The target is a bacterial nucleotidyltransferase domain-containing protein.

Target sequence: MVAAESEIVVIALIVDNTVQIAELCRRQIVRKLEVFGSATTDRFDSATSDVDMIVDLEPYSDDIADRYLDLAYGLEEILGRSVDLITSRSIRNPYFRLAVDSQRETVYEDVNREAAA

Starting minibinder: MSEEERKIIRFEQYFEKLFRKIKNMRFSDDRFILMEELIEYWAKKHPDNPEEAEELKEEFKEIKKEFEEEQ

Predicted structure:
């Protein structure tokens, strides 16, 4: 009952809001959005834990900061909690890459979108 | 308030929020990389007030310096 329910709670939070998350991701031209970190462990506190997410916003355009902020605040509104949103291209630490690769779940992916020129 | 002023305030508020959390975050160096990139792109988008963009860059430098000194 104990350990598995932490992961299920985070998954349920995402699943219950999948349509809204996908709509937001399409508006912000997201290639891929993933969840990782405490959301994939038994230490996730559904009342207080931040949701850790990785977003691929490539290709970058002049409005990338606006896209990022609209996405970050939109996710917090949809999920009802703080979201720690990092971009795929800012992940440079090899220990971070290893930790993320073992604990990531895809939330949204645009499988056929080409980068806007 | 204009849409541009709203966006500036939103960016500044996010910047402050991230700073308050960053000292306890795992992989904080990657968060600094993210913030530096966002500031540079934001400054490119808002070229009509270069003083404001420069102020944000200076604030980021001070925050990073304070974080490194709090080890």
């Amino acid at each position: 009952m104990v350990a598995a329910e932490s992961e299920i709670v985070v998954i349920a939070l995402i699943v219950d809001n999948t349509v809204q998350i996908a709509e937001l991701c399409r508006r912000q031209i997201v290639r891929k959005l993933e969840v990782f970190g405490s959301a994939t462990t038994d230490r996730f506190d559904s009342a207080t834990s931040d949701v850790d997410m990785i977003v691929d916003l490539e290709p970058y355009s002049d409005d990338i900061a606006d896209r990022y902020l609209d996405l970050a605040y939109g996710l917090e509104e949809i999920l009802g909690r703080s979201v720690d949103l990092i971009t795929s291209r800012s992940i440079r630490n090899p220990y971070f890459r290893l930790a993320v690769d073992s604990q990531r779940e895809t939330v949204y992916e645009d499988v056929n979108r080409e980068a806007a020129a | 308030m204009s849409e541009e002023e709203r966006k500036i305030i939103r960016f500044e508020q996010y910047f402050e929020k991230l700073f308050r959390k960053i000292k306890n975050m795992r992989f904080s160096d990657d968060r600094f990389i993210l913030m530096e990139e966002l500031i540079e792109y934001w400054a490119k988008k808002h070229p009509d007030n270069p003083e404001e963009a420069e102020e944000l860059k200076e604030e980021f430098k001070e925050i990073k310096k304070e974080f490194e000194e709090e080890q």

All structures and binding changes here come from a computational model that judges predicted interfaces, and none is measured.

Does R31Y+H46Y improve predicted binding to the target? The binder's Arg31, on helix 2, forms a salt bridge with the target's Asp84, while its loop residue His46 grazes Asp66.

Result: Yes, and this mutant becomes the incumbent. Tyr31 packs against the target's Ile86, and Tyr46 hydrogen-bonds to Asp66. Covering a hydrophobic side chain may outweigh the lost salt bridge, though either replacement could be responsible.

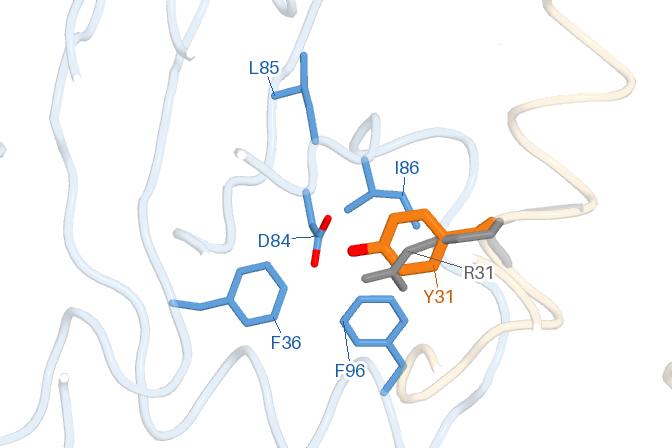
R31Y near the target's Asp84, Ile86 and Phe96, with the old side chain gray, the new one orange and target residues blue. Each close-up shows one of several predicted models, with close polar atoms joined by dashes; the text counts only contacts that most of the models share.

Is Q13I+K21Q+K45H predicted to bind more tightly than the incumbent? On binder helix 1, Gln13 brushes the target's Tyr73, and Lys21 pairs with Asp50 and Asp84 and hydrogen-bonds to Ser82. Lys45, on helix 2, touches the target's Asp63 and pairs with Asp66.

Result: No, much less tightly. Ile13 adds little, Gln21 only hydrogen-bonds to the target's Asp84, and His45 shifts to Asp62. Removing positive charges from such acidic surroundings is the likely cost.

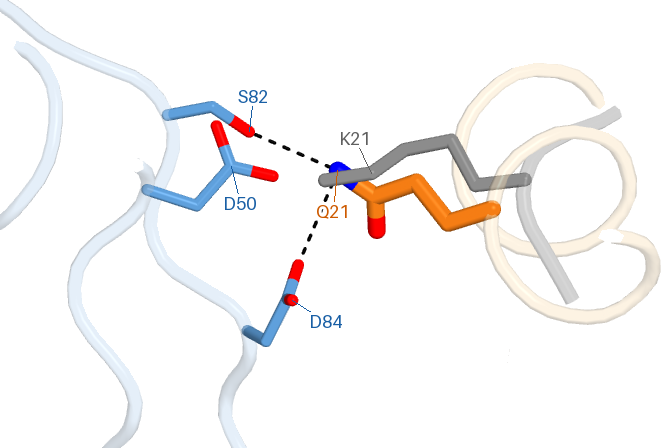
K21Q with the target's Asp50, Ser82 and Asp84.

What does E37P do to modelled binding? The binder's Glu37, within helix 2, lies against the target's Tyr60 and forms a salt bridge with Arg89.

Result: It weakens binding sharply, and no reliable pose emerges. Proline carries no charge and cannot donate a backbone hydrogen bond, so it probably disturbs the helix as well as removing the salt bridge.

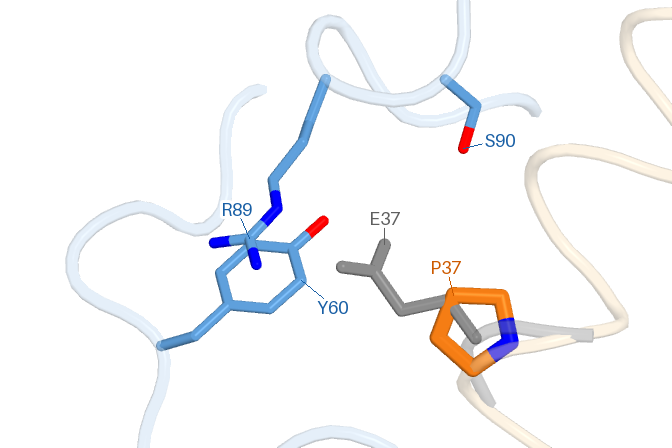
E37P overlaid on the incumbent's pose, by the target's Tyr60, Arg89 and Ser90.

If F11M were adopted, would it be worth keeping for binding? The binder's Phe11, on helix 1, rests on the target's Ala65 and Leu69.

Result: Not especially; predicted binding barely changes. Met11 retains the contact with the target's Leu69, suggesting that this hydrophobic spot does not need a ring.

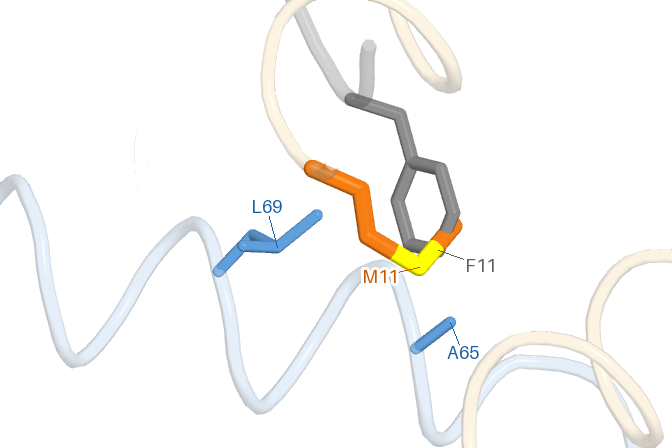
F11M beside the target's Ala65 and Leu69.

What does F11L+F27Y+D30S do to predicted affinity? The binder's Phe11 covers the target's Ala65 and Leu69, and its loop residue Phe27 meets Tyr95, Phe96 and Ala99. Asp30, on helix 2, nestles against the target's Ser90 to Asn93 and Phe96, hydrogen-bonding to the backbone of Arg92 and Asn93.

Result: Nothing meaningful; affinity is expected to hold steady. Leu11 stays on the target's Leu69, Tyr27 finds hydrogen bonds to Asp52 and Asp84, and Ser30 bonds to Ser90. The new polar contacts may offset those surrendered.

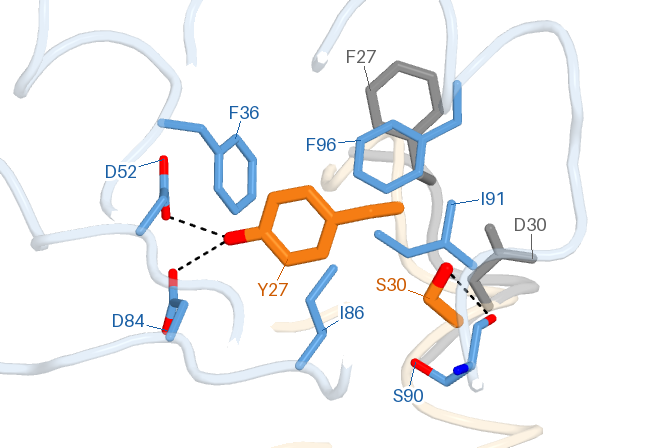
D30S and F27Y among the target's Asp52, Asp84, Ser90 and Phe96.

With Q13R+Y14I, is predicted binding tightened or loosened? The binder's Gln13 skims the target's Tyr73. Its helix 1 neighbour Tyr14 hydrogen-bonds to the target's Tyr68 and packs among Tyr68, Leu69, Ala72 and Tyr73.

Result: Greatly loosened, by the look of it. Arg13 lies against the target's Tyr73, while Ile14 reaches only Tyr68 and Tyr73. Thinner packing may hurt in this setting, but the two replacements cannot be separated.

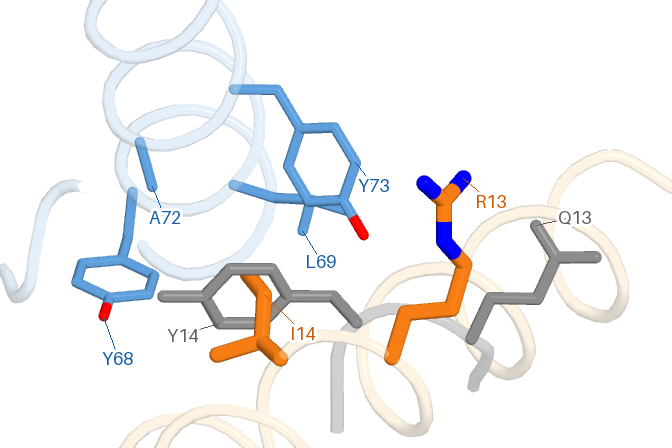
Y14I and Q13R by the target's Tyr68, Leu69, Ala72 and Tyr73.

Does K17H+E37D+K45G improve modelled binding? The binder's Lys17, on helix 1, pairs with the target's Glu76. On helix 2, Glu37 engages the target's Tyr60 and Arg89, and Lys45 engages Asp63 and Asp66.

Result: No, it makes modelled binding worse. His17 and Gly45 hardly reach the target, and the shorter Asp37 keeps its salt bridge to Arg89 but loses the packing. The missing lysine salt bridges plausibly contribute.

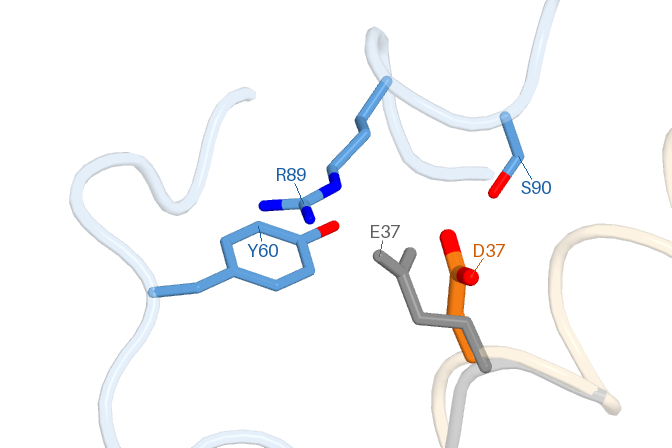
E37D with the target's Tyr60, Arg89 and Ser90.

Is R10F+D30G+I33V expected to bind more tightly than the incumbent? The binder's Arg10, on helix 1, pairs with the target's Asp70 and leans on Tyr73. On helix 2, Asp30 hydrogen-bonds into the target's loop at Arg92 and Asn93, and Ile33 touches Ser90 and Arg92.

Result: No, far less tightly. Phe10 packs against the target's Leu69, Ala72 and Tyr73 but cannot form a salt bridge. Gly30 makes only glancing contact, and Val33 retains just Ser90. The added aromatic packing apparently cannot cover these losses.

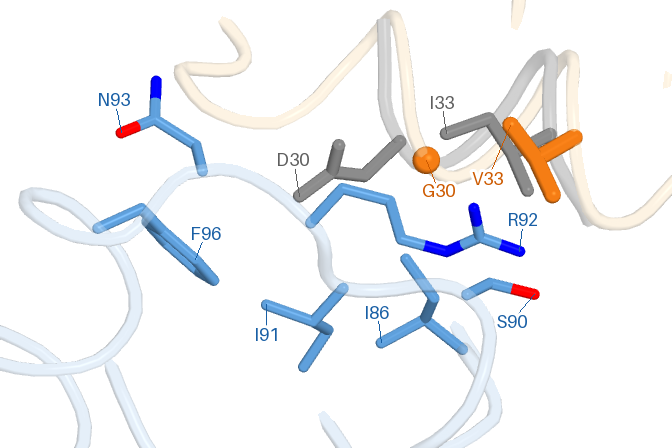
D30G and I33V along the target's Ser90, Arg92, Asn93 and Phe96.

What does K7F+R10P+K45V do to predicted binding? The binder's Lys7, on helix 1, grazes the target's Asp66, while Arg10 meets Asp70 and Tyr73, and Lys45 meets Asp63 and Asp66.

Result: It weakens binding severely, and the model cannot place the binder with confidence. Lost positive charge opposite an acidic helix and a proline within binder helix 1 are both plausible causes.

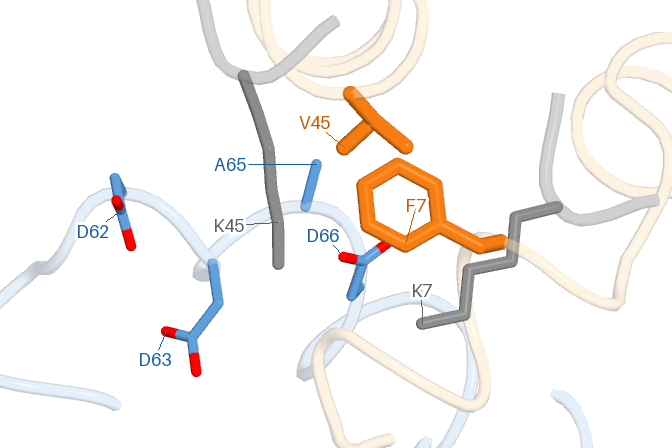
K45V and K7F superimposed on the incumbent's pose, near the target's Asp62, Asp63 and Asp66.

Would M25G+Y31L be worth keeping for binding? The binder's Met25, in the loop between helices 1 and 2, touches the target's Asp84, and Tyr31 rests on Ile86.

Result: No, predicted binding declines. Gly25 has no lasting contact, Leu31 scarcely reaches the target's Ile86, and the binder's Phe27 leaves Tyr95 and Ala99. A floppier loop, the missing ring or both may be to blame.

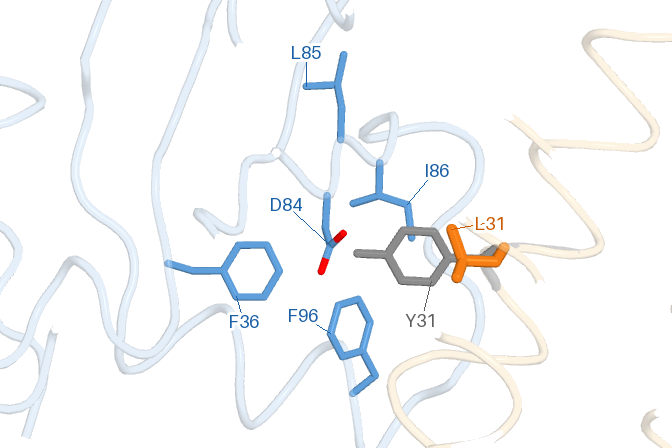
Y31L near the target's Asp84, Ile86 and Phe96.

What does F27V do to computed affinity? The binder's Phe27, in that same loop, lies against the target's Tyr95, Phe96 and Ala99.

Result: Nothing meaningful; computed affinity stays level. Val27 moves to the target's Asp84, while the binder's Ser28 takes up contact with Phe96. The loop seems able to rearrange around a smaller side chain.

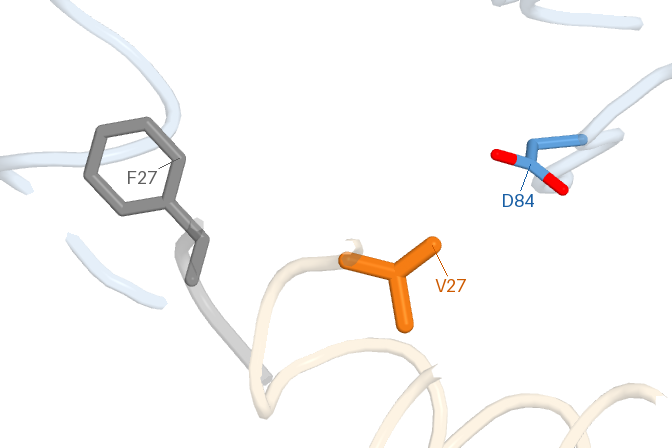
F27V by the target's Asp84, with the old binder laid onto the new pose.

With R10F+F11Q+L34T, is modelled binding tightened or loosened? The binder's Arg10 contacts the target's Asp70 and Tyr73, and Phe11 covers Ala65 and Leu69. Leu34, on helix 2, sits among the target's Tyr68, Ile86 and Thr87.

Result: Loosened a great deal, it appears, with no trustworthy pose. Polar side chains probably suit these hydrophobic sites poorly, though the arginine's charge is lost too.

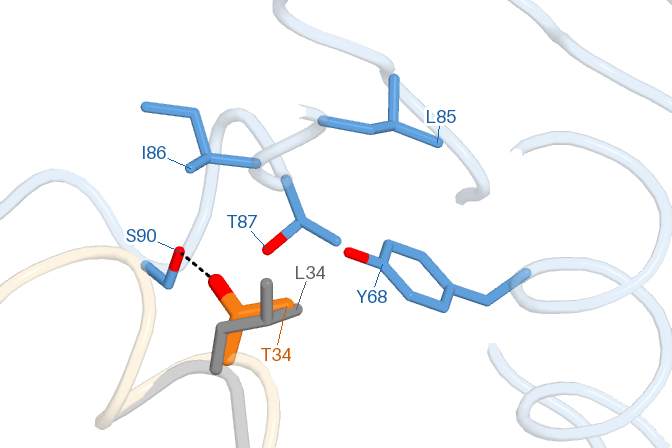
L34T among the target's Tyr68, Ile86 and Thr87.

Does Y14F+Y41W improve predicted binding? The binder's Tyr14 packs into the target's patch from Tyr68 to Tyr73 and hydrogen-bonds to Tyr68. Tyr41, on helix 2, lies over the target's Tyr60, Ser61 and Ile64.

Result: No, it is roughly neutral. Phe14 keeps most of the packing, and Trp41 extends to the target's Asp62. Unless the effects cancel, the hydroxyl at binder position 14 matters little, as does extra bulk at 41.

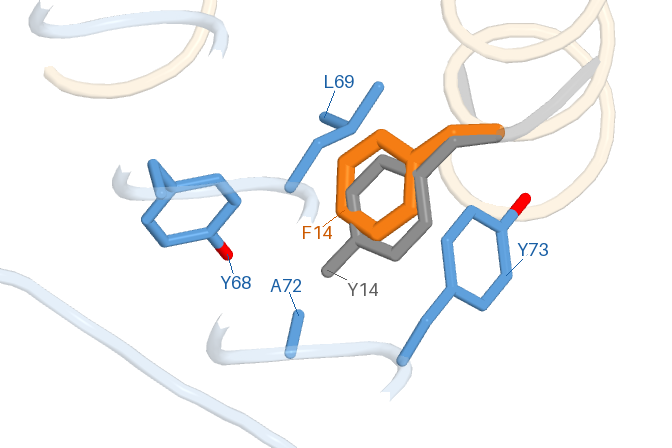
Y14F against the target's Tyr68, Leu69, Ala72 and Tyr73.

Is F11L alone predicted to bind more tightly than the incumbent? The binder's Phe11 still sits on the target's Ala65 and Leu69.

Result: Yes, more tightly, and it becomes the incumbent. Leu11 holds the target's Leu69, while the binder's Phe15 gains contact with Tyr68 and Tyr14 hydrogen-bonds to the backbone of Val83. Compact leucine may let helix 1 settle better, although methionine allowed that same hydrogen bond without benefit. The accompanying F27Y+D30S may have masked the gain earlier.

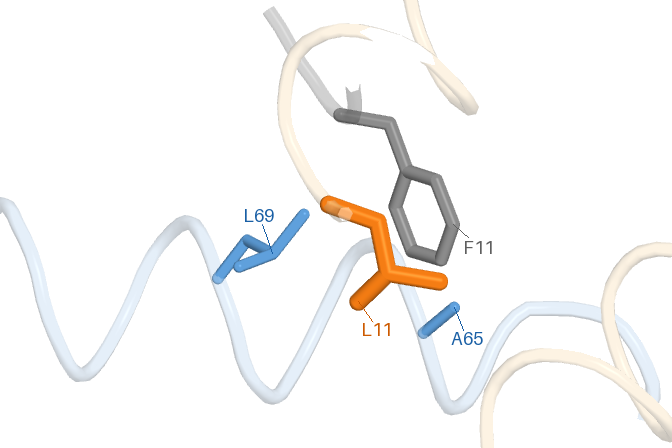
F11L beside the target's Ala65 and Leu69.

What does K21L+E37Q+K45L do to modelled binding? The binder's Lys21 forms salt bridges with the target's Asp50 and Asp84, Glu37 with Arg89, and Lys45 with Asp66.

Result: It weakens binding drastically, leaving no dependable pose. Each replacement removes a charge matched to the target, which suggests that these pairings matter collectively.

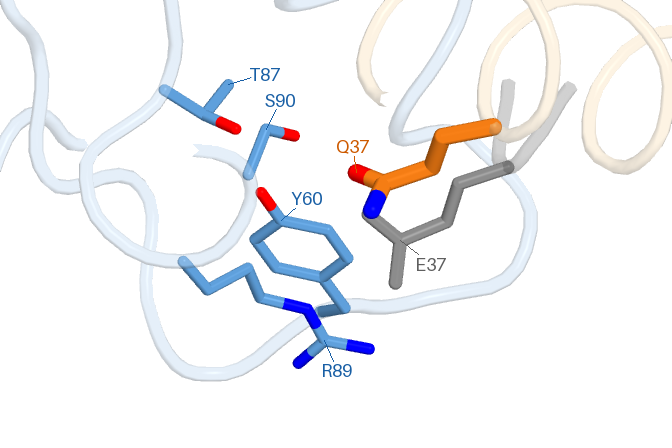
E37Q overlaid on the incumbent's pose, near the target's Tyr60, Thr87 and Arg89.

If F15T were adopted, would it be worth keeping? The binder's Phe15, on helix 1, packs against the target's Tyr68.

Result: No, predicted binding falls steeply. Thr15 makes no stable contact, and the binder's Tyr14 and Leu18 lose contacts with the target's Val83 and Asp84. Threonine is small and a poor helix former, so it may undermine the support for its neighbours.

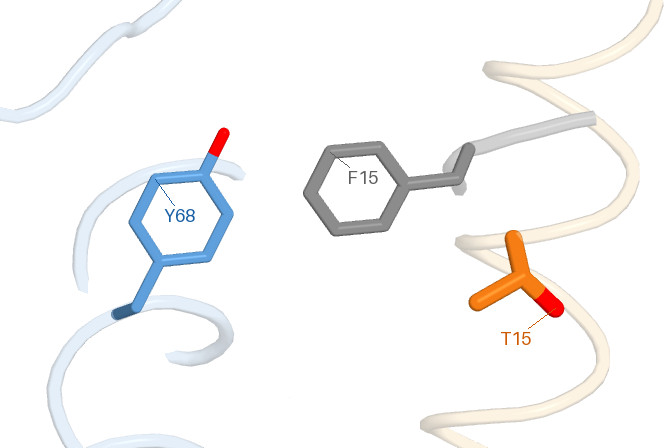
F15T with the target's Tyr68.

What does Y14I alone do to predicted affinity? The binder's Tyr14 spans the target's Tyr68, Leu69, Ala72 and Tyr73, hydrogen-bonding to Tyr68 and the backbone of Val83.

Result: It lowers predicted affinity greatly. The pose shifts, Ile14 touches only the target's Leu69, and the binder's Lys7 loses Asp66. With these neighbours, isoleucine seems unable to hold helix 1 in place.

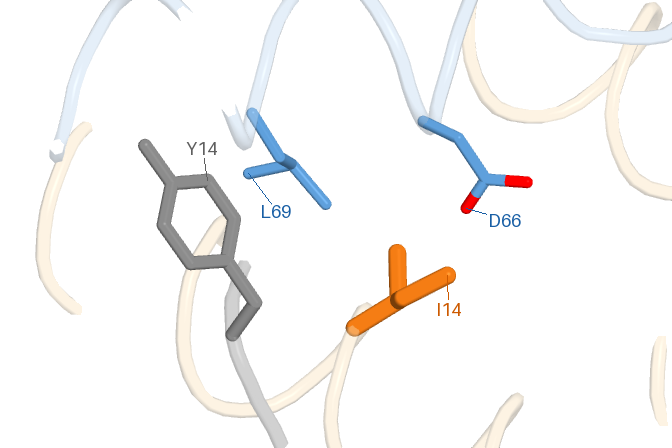
Y14I near the target's Asp66 and Leu69, with the old binder laid onto the new pose.

With K7Q+Y14I+K45R, is predicted binding tightened or loosened? The binder's Lys7 and Lys45 both pair with the target's Asp66, and Tyr14 fills the patch from Tyr68 to Tyr73.

Result: Tightened, by the look of it, and this mutant becomes the incumbent. Gln7 hydrogen-bonds to the target's Asp66 and Asp70 and touches Leu69. Ile14 packs against Leu69 and Tyr73, and Arg45 keeps the salt bridge to Asp66. The binder's Arg10, Gln13 and Lys17 also gain hydrogen bonds. Since Y14I fares badly alone, one or both companions probably secure a pose that accommodates it.

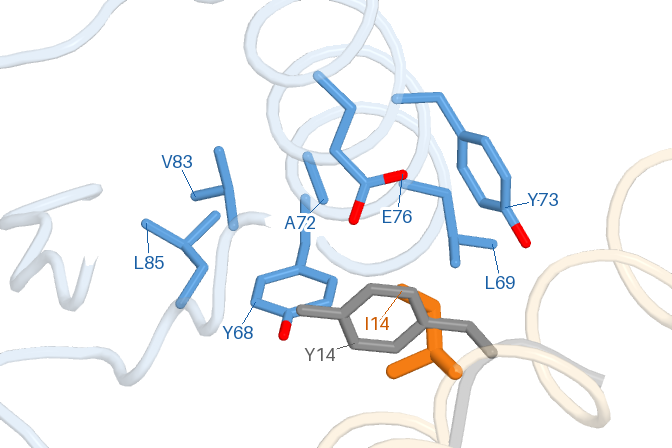
Y14I among the target's Tyr68, Leu69, Tyr73 and Val83.

Does Q13K+Y41G improve modelled binding? The binder's Gln13 hydrogen-bonds to the target's Tyr73, and Tyr41 covers Tyr60, Ser61, Asp62 and Ile64.

Result: No, it is about neutral, so the incumbent stays. Lys13 and Gly41 make only faint contact. A new salt bridge from the binder's Glu37 to the target's Arg92 may compensate, but the contacts do not fully explain why losing the ring costs so little.

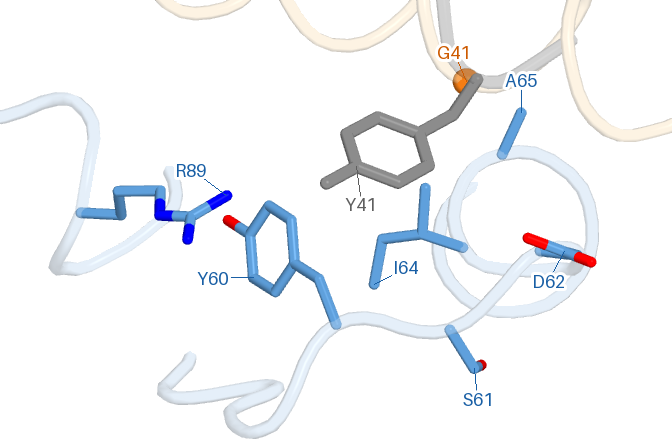
Y41G by the target's Tyr60, Ser61, Asp62 and Ile64.

The best design overall carries K7Q+F11L+Y14I+R31Y+K45R+H46Y. It has a confidently modelled interface and is predicted to bind far better than the starting minibinder.

Final sequence: MSEEERQIIRLEQIFEKLFRKIKNMRFSDDYFILMEELIEYWAKRYPDNPEEAEELKEEFKEIKKEFEEEQ

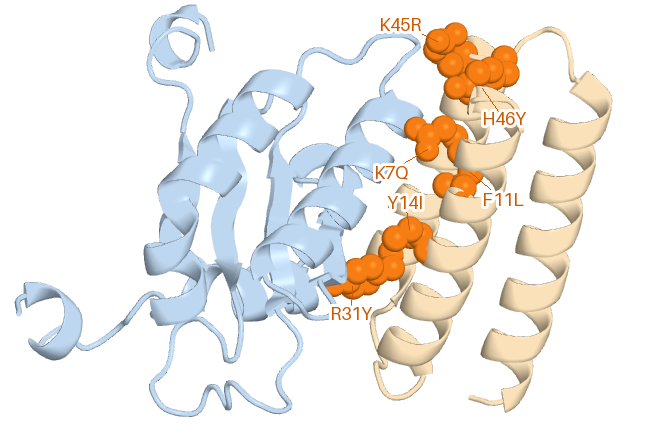
The final complex, with the target pale blue, the binder pale orange and side chains that differ from the start shown as orange spheres.

The predictions favor a binder with a hydrophobic centre against the target's Tyr68, Leu69, Tyr73 and Ile86. On the binder, that means leucine at 11 and 34, tyrosine at 31, and phenylalanine at 15, which may matter as support even once its direct contact is gone. Position 14 accepts an aromatic ring, while isoleucine succeeds there only alongside Gln7 and Arg45.

Around that centre, the predictions favor matched charges: the binder's Arg10, Lys17, Lys21 and Arg45 facing the target's Asp70, Glu76, Asp84 and Asp66 respectively, and its Glu37 facing Arg89. The binder's Gln7 and Tyr46 add hydrogen bonds to the acidic helix, and its Asp30 bonds to the backbone of the target's Arg92 and Asn93. Most of these preferences are inferred from combined replacements. Binder positions 27 and 41 appear more forgiving.

The predictions weigh against prolines within the helices, small polar residues in the hydrophobic centre, and removing several matched charges at once. They also favor judging each replacement together with its neighbours, since the same one can belong to a much weaker or a stronger predicted binder.